Researcher: Which surface of the target, 50S ribosomal protein L7 from an Acholeplasmataceae bacterium, does this nanobody cover?

Target: MNRSKVLGYLGLARRANRLIAGSDAALWALSQGKARLVFIASDAARNTVNKFANKCHASNVPMINEYSSEELSKAIGKTLCKVLTVTDRGFSQAILGQLNGGIK

Starting nanobody: QVQLVESGGGLVQAGDSLTLSCAASGRTFSIYAVGWFRQHPGKEREFVASIYLSLGLTYYADSVKGRFTISRDDVKNMVYLQMNSLKPEDTAVYYCAAQEGYMISFRPENYDYWGQGTQVTVSS

Predicted starting complex, target first:
Amino acid sequence: MNRSKVLGYLGLARRANRLIAGSDAALWALSQGKARLVFIASDAARNTVNKFANKCHASNVPMINEYSSEELSKAIGKTLCKVLTVTDRGFSQAILGQLNGGIK
Amino acid sequence: QVQLVESGGGLVQAGDSLTLSCAASGRTFSIYAVGWFRQHPGKEREFVASIYLSLGLTYYADSVKGRFTISRDDVKNMVYLQMNSLKPEDTAVYYCAAQEGYMISFRPENYDYWGQGTQVTVSS
């Protein structure tokens, strides 16, 4: 399945300083109203997924759980990334529009 | 607790249309998303379409895009799947599923409630 367009947008968002990585950074961005879209790795622990699902619901921020930690980390040129936060509405809307490209 | 009941399945000929309905009851205020999945004989359930109620977004599998339309009626707590230009390969049991989790997902394991399924059979 071709997932490259979504992952490509994550790389672009990182280079534009419109993406932050890590659990603590995501919680901060959600609390400050700066988060626009959150990625949680598909191989993250269920408790972590549920925690972020609750936080994202409270902040009315969509969450995506379709990509592995390996895919997310490679997309932004890092290792061991399980949580990414897009902080820009434009990138968020572009990514949401491309999600069907990742479905078989 | 949420209960889902599908209806509208049946036997049709290739090229025909069908509308599937999904009736939700119980604590429906907690539902974030509704999806349709289908299961071909001997295969795992596969994603067909989804609608995200507060976001106003819809998604479709490539195999049905342009032919199927998901929609909702919030007053009646109904979600519909309009299936046009049906093909024999659309033959499957169709399941309605609902998600309380606040996520965009096309994987069955992320959906919390499931209906019993309704059979759609498309003959040539």

Modeller: It covers a loop running from P62 to E66, flanked by helices carrying H57 on one side and L96 and L99 on the other. The binder's CDR3 lies along that loop, while CDR2 reaches toward L99. All structures and binding outcomes here come from computation, not measurement. Numbering is sequential along each chain, not by an antibody scheme.

Researcher: Do the binder edits L55F and S105G weaken or strengthen binding?

Modeller: Neither; predicted binding is about steady, so the starting design stays. In CDR2, F55 rests against the target's N60, V61 and P62, where leucine only grazed P62. In CDR3, G105 loses serine's hydrogen bond to the target's E66. Gain and loss may cancel.

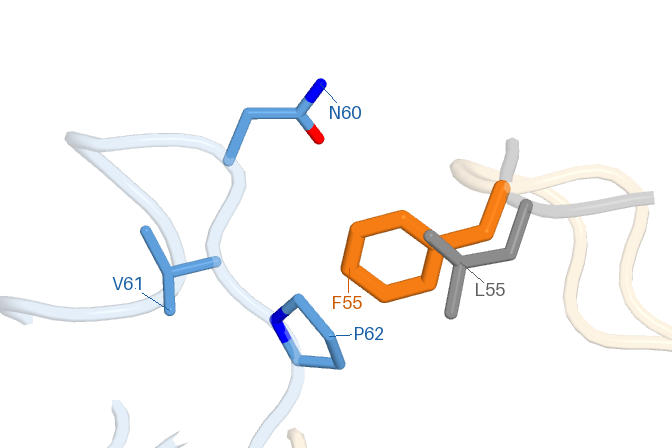
L55F beside target N60, V61 and P62, with the old side chain gray, the new one orange and target residues blue. These views use one predicted model apiece and draw its polar contacts as dashes; some don't hold up in repeat predictions, and the text doesn't count them.

Researcher: What happens when CDR3 carries I104L, F106I, R107K and N110R?

Modeller: Binding probably deteriorates sharply, and no reliable placement emerges. Originally, I104 and F106 lie against the target's L99 and R107 forms a salt bridge with its E66. Even conservative swaps might disturb that fit, but no single edit can be blamed.

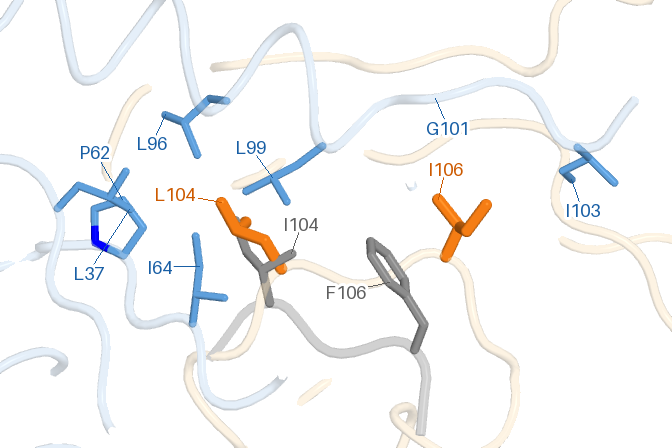
I104L and F106I near target P62, I64, L96 and L99.

Researcher: Does the R107V variant bind less or more avidly than the best design so far?

Modeller: Less avidly, by prediction. Arginine hydrogen-bonds to the target's N65 and pairs with its E66. Valine, short and uncharged, makes no lasting contact, which likely explains the decline.

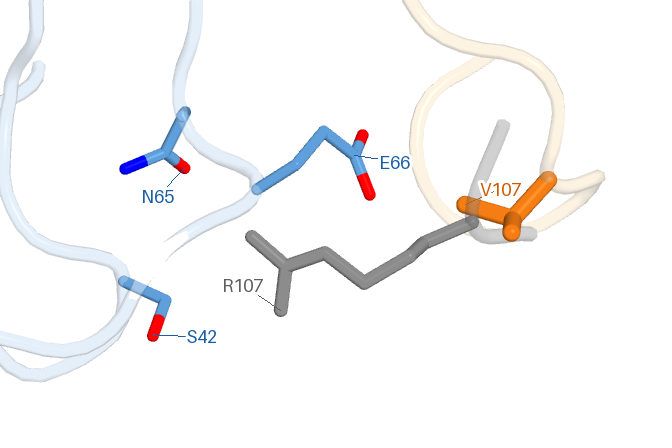
R107V near target N65 and E66.

Researcher: Do Y32S in CDR1, Y102L, F106R and R107P weaken or strengthen binding?

Modeller: They weaken it in the prediction. R106 takes over the salt bridge to the target's E66, which P107 hardly reaches, but gives up phenylalanine's hydrophobic contacts. L102 gains a backbone bond to target M63, and S32 brushes H57. The binder also shifts, obscuring each edit's share.

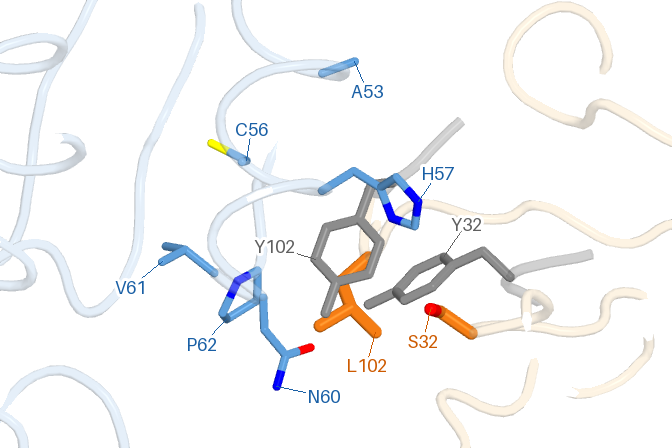
Y102L and Y32S near target H57, N60 and P62.

Researcher: What happens with Y102L alone?

Modeller: Binding probably improves, making this the best design so far. Leucine loses tyrosine's hydrogen bond to the target's N60 but stays against H57, N60 and V61, and its backbone now bonds to that of M63. The smaller side chain may let CDR3 settle closer to the target loop.

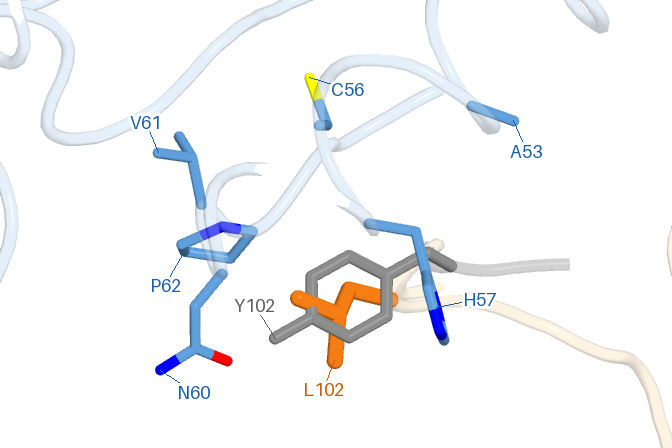
Y102L beside target H57, N60 and V61.

Researcher: Does adding Y59F, G101Y and S105Y make binding less or more avid?

Modeller: Less avid, the prediction says. In CDR2, F59 lacks the hydroxyl that bonded to the target's L96 backbone. Y105 trades a hydrogen bond to target E66 for one to N65, and Y101 finds no stable partner. The binder shifts and L102 loses its backbone bond, perhaps to accommodate the added bulk.

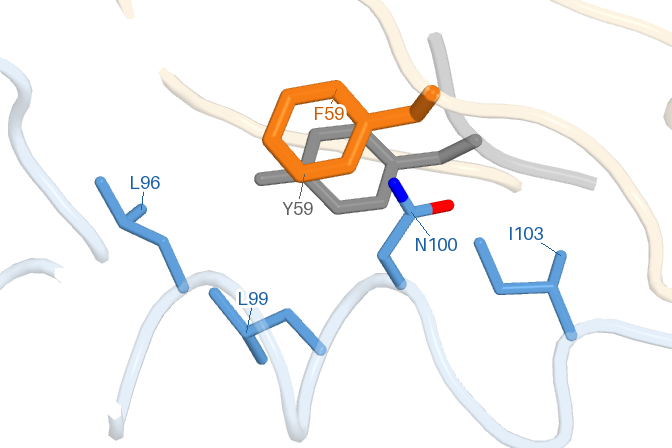
Y59F near target L96, L99, N100 and I103.

Researcher: Do Y59L, G101L, F106W and R107N weaken or strengthen binding?

Modeller: They strengthen predicted binding, and all are carried forward. L101 reaches the target's A53 and H57, where glycine offered almost nothing. W106 hydrogen-bonds to target E66 and spreads across Y67, L99 and I103, while L59 also meets L99 and I103. Broader hydrophobic contact plausibly outweighs losing the binder's R107 salt bridge and the hydrogen bonds from Y59 to L96 and L102 to M63.

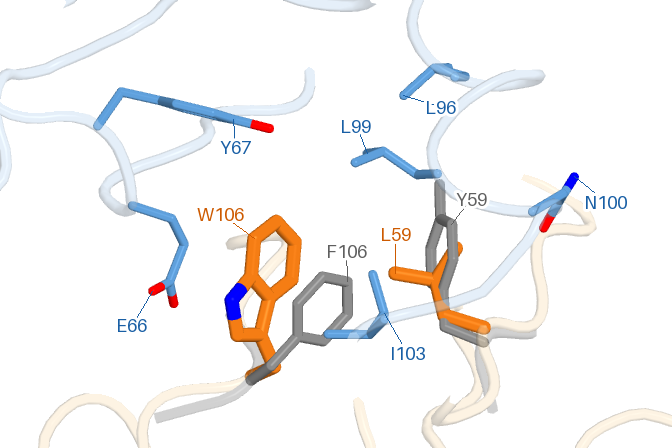
F106W and Y59L near target E66, Y67, L99 and I103.

Researcher: What happens with L102S, I104P and N107Q?

Modeller: Binding probably deteriorates greatly, with no dependable arrangement of the complex. The binder's I104 had paired backbone to backbone with the target's M63. Proline has no amide hydrogen to donate and restricts the chain, making it a suspect, though the other edits may contribute.

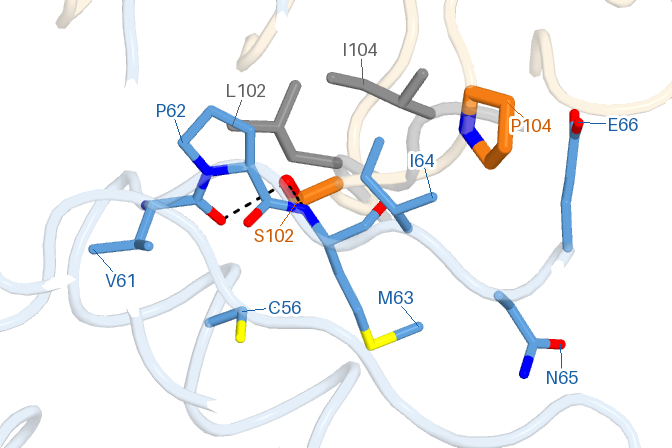
L102S and I104P along target V61 to E66.

Researcher: Does the T58I variant bind less or more avidly?

Modeller: About equally avidly in the prediction, so it is not kept. Both side chains at this CDR2 position only skim the target's N100, leaving little to gain or lose in this arrangement.

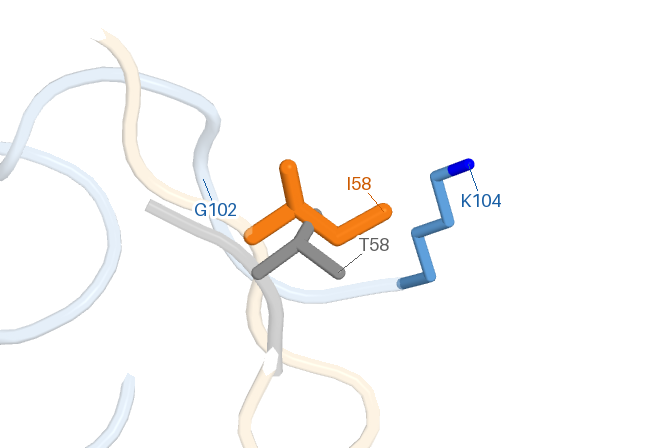
T58I near target G102 and K104.

Researcher: Do Y32S, V34T and M103I weaken or strengthen binding?

Modeller: They are predicted to strengthen it, giving a new best design so far. The binder's I103 keeps methionine's contact with target M63 and adds A53, so a branched hydrophobic side chain may suit that spot. S32 gives up tyrosine's contact with target H57, and position 34 stays out of contact. The credit belongs to the set.

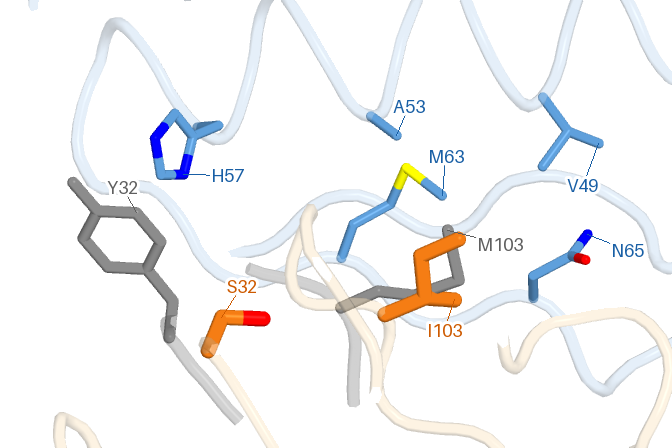
M103I and Y32S near target A53, H57 and M63.

Researcher: What happens with I104Y?

Modeller: Binding probably deteriorates steeply. The backbone bond to the target's M63 survives, but the side chain leaves I64 for P62 and L96. I infer that a large ring with a polar tip fits this hydrophobic site much less well than isoleucine.

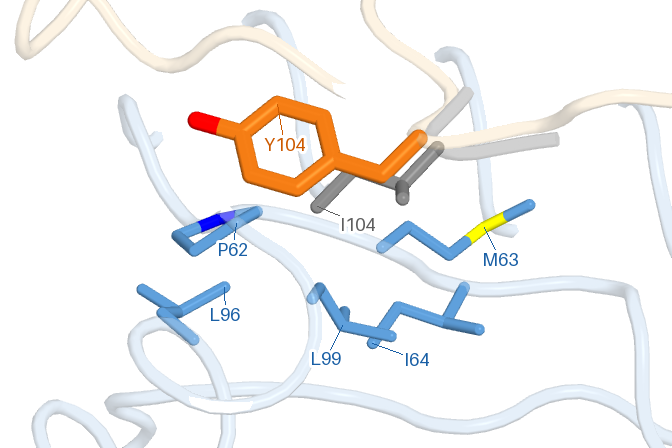
I104Y among target P62, M63, I64 and L96.

Researcher: Does the variant with L101V and W106R bind less or more avidly?

Modeller: More avidly, as modelled, and both edits stay. V101 retains the target's A53 and H57 while releasing N54. R106 gives up tryptophan's contact with target Y67 but meets M1 and forms a salt bridge with E66, despite the like charge of R3 nearby. The binder's I104 and S105 also gain bonds to the target's N65 backbone. Charge pairing and a closer fit along the loop may both help.

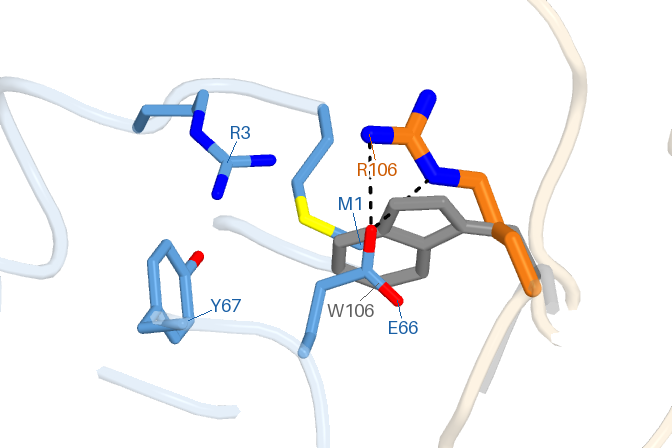
W106R near target M1, R3, E66 and Y67.

Researcher: Do T58A, I104N and S105I weaken or strengthen binding?

Modeller: They weaken predicted binding severely, leaving no trustworthy placement. Asparagine puts a polar group where isoleucine lay against the target's I64, and I105 lacks the hydroxyl that bonded to N65. Either could matter, as could altering T58, whose backbone by now holds target N100 and G101.

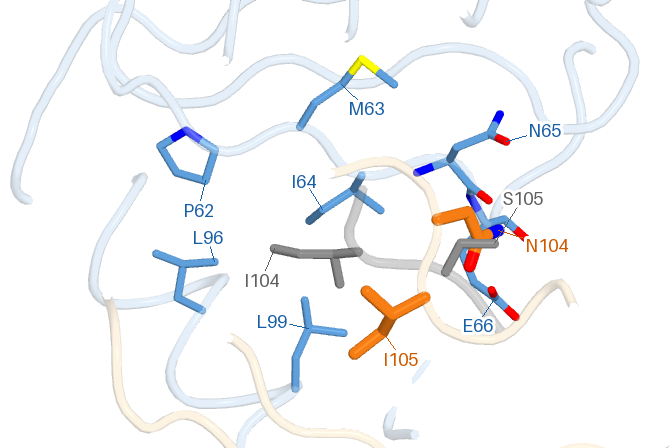
I104N and S105I, laid onto the earlier design's pose, along target P62 to E66.

Researcher: What happens with L59Y, I104L, R106W and N110H?

Modeller: Binding probably deteriorates a great deal, and the binder shifts. Y59 regains its bond to the target's L96, but L104 loses the backbone pairing with N65, W106 cannot form the E66 salt bridge, and H110 drops asparagine's bond to R46. The loosened polar network is a likely cause.

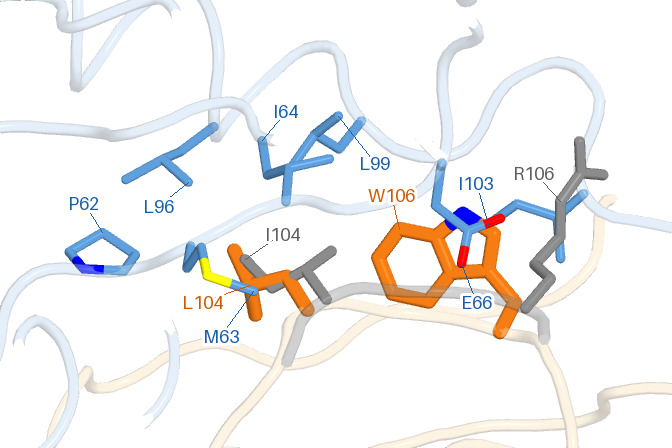
I104L and R106W near target P62, I64, E66 and I103.

Researcher: Do L55A, T58G, I103F and N110T give a less or more avid binder?

Modeller: Far less avid, by prediction. A55 largely withdraws from the target's P62, T110 loses asparagine's bonds to R46 and N65, and the binder's S105 also releases N65. G58 and F103 keep their predecessors' partners, so the losses elsewhere are the more visible explanation.

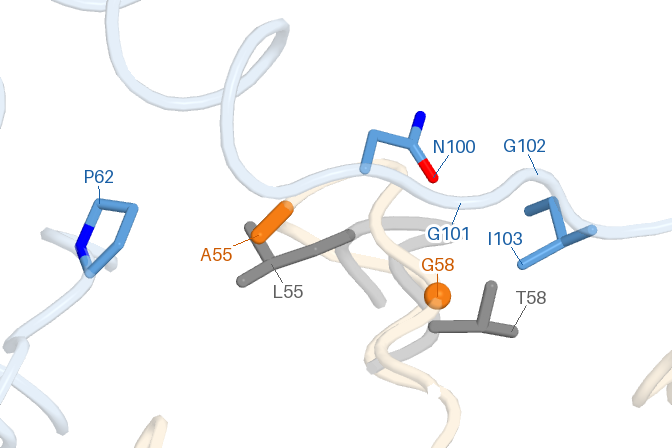
T58G and L55A near target P62, N100 and G101.

Researcher: Do L57P, L59F, V101T and E109S weaken or strengthen binding?

Modeller: They weaken it greatly in the prediction, and the binder finds no convincing position. Its L57 and L59 had covered the target's L99, V101 had met A53 and H57, and E109 had a salt bridge with R46. Serine cannot supply that charge and threonine adds polarity, but the cause remains unresolved.

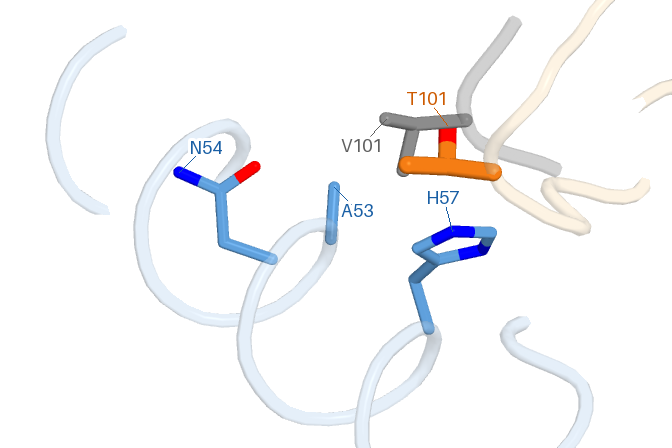
V101T near target A53, N54 and H57.

Researcher: What happens with L57F, T58V and I103R?

Modeller: Binding probably deteriorates. F57 moves from the target's L99 and N100 to L96, and V58 loses the backbone bond to target G101. R103 hydrogen-bonds to N50 but leaves A53. The binder's I104 and S105 both release N65, suggesting CDR3 sits less snugly.

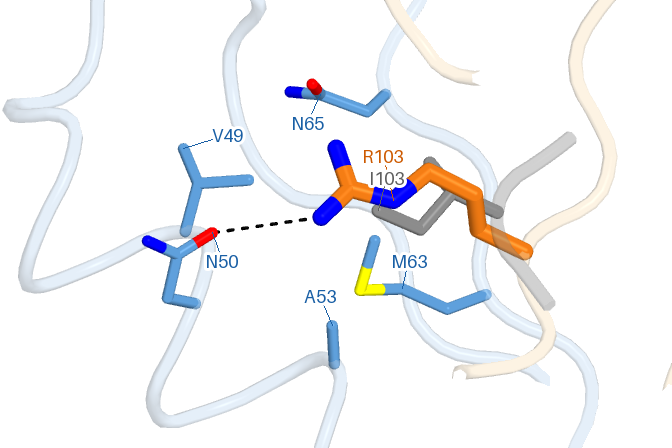
I103R near target N50, A53, M63 and N65.

Researcher: Does the variant with Y52S, L59Y, V101I and I104L bind less or more avidly?

Modeller: Less avidly, according to the prediction. Position 52 stays out of contact, L104 keeps isoleucine's partners, and I101 adds the target's N54. Binder positions 57 and 59 both lose target L99, which may matter, though the contacts explain this result only partly.

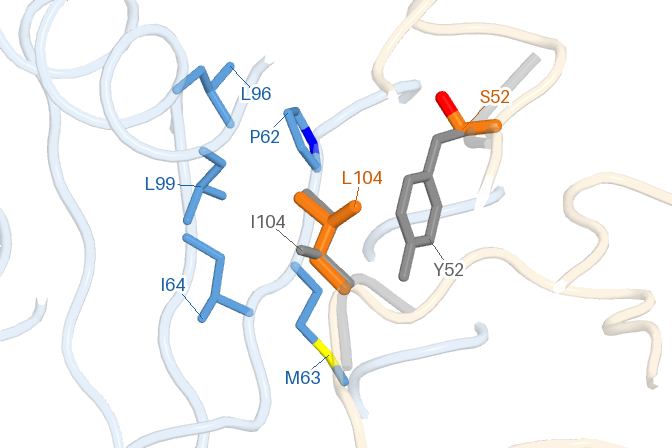
I104L and Y52S near target M63, I64 and L99.

Researcher: Do L55F, I104F and R106G weaken or strengthen binding?

Modeller: They weaken predicted binding. F55 still meets the target's P62, and F104 keeps the backbone pairing while touching more of the target, including L96. G106 retains its backbone bond to E66 but loses the salt bridge and the M1 contact. That loss, or strain from the ring at 104, could be responsible.

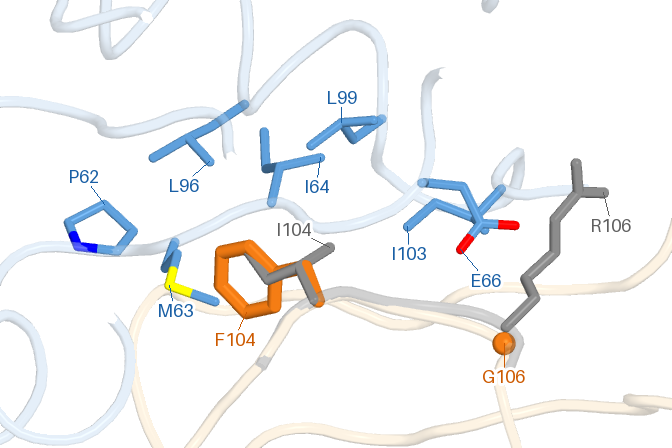
I104F and R106G near target P62, I64, E66 and L96.

Researcher: Which design comes out best overall?

Modeller: The one carrying Y32S, V34T, Y59L, G101V, Y102L, M103I, F106R and R107N. Its predicted binding is far better than the starting design's, and its interface is modelled with confidence.

Final nanobody: QVQLVESGGGLVQAGDSLTLSCAASGRTFSISATGWFRQHPGKEREFVASIYLSLGLTLYADSVKGRFTISRDDVKNMVYLQMNSLKPEDTAVYYCAAQEVLIISRNPENYDYWGQGTQVTVSS

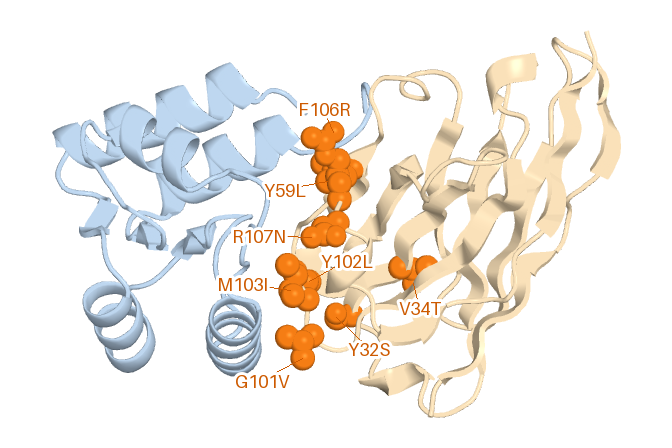
The whole final complex, with the target pale blue, the binder pale orange and side chains that differ from the start as orange spheres.

Researcher: What does this target want from a binder?

Modeller: The predictions favor a CDR3 that pairs with the backbone of the target's M63 and N65, with isoleucine at binder position 104 against target I64. Every variant replacing that isoleucine fares worse, although only tyrosine is tried alone. Nearby, they favor moderately sized aliphatic side chains: leucine over tyrosine at 102, and V101 and I103 against the target's A53, H57 and M63.

The polar side of the site appears to want matching partners: binder R106 for target E66, S105 for N65, E109 for R46, and N110 for both R46 and N65. A salt bridge to E66 seems useful but not essential, since one improved variant lacks it. Around CDR2, the favored design sets L55 against target P62 and L57 and L59 against L99, while the T58 backbone holds the target's N100 and G101.

The predictions argue against rings, proline or polar groups at binder position 104, against removing a partner of E66 or R46 without compensation, and against uncovering L99. Most of these preferences rest on combined edits, so they are less certain than those from Y102L, I104Y and R107V.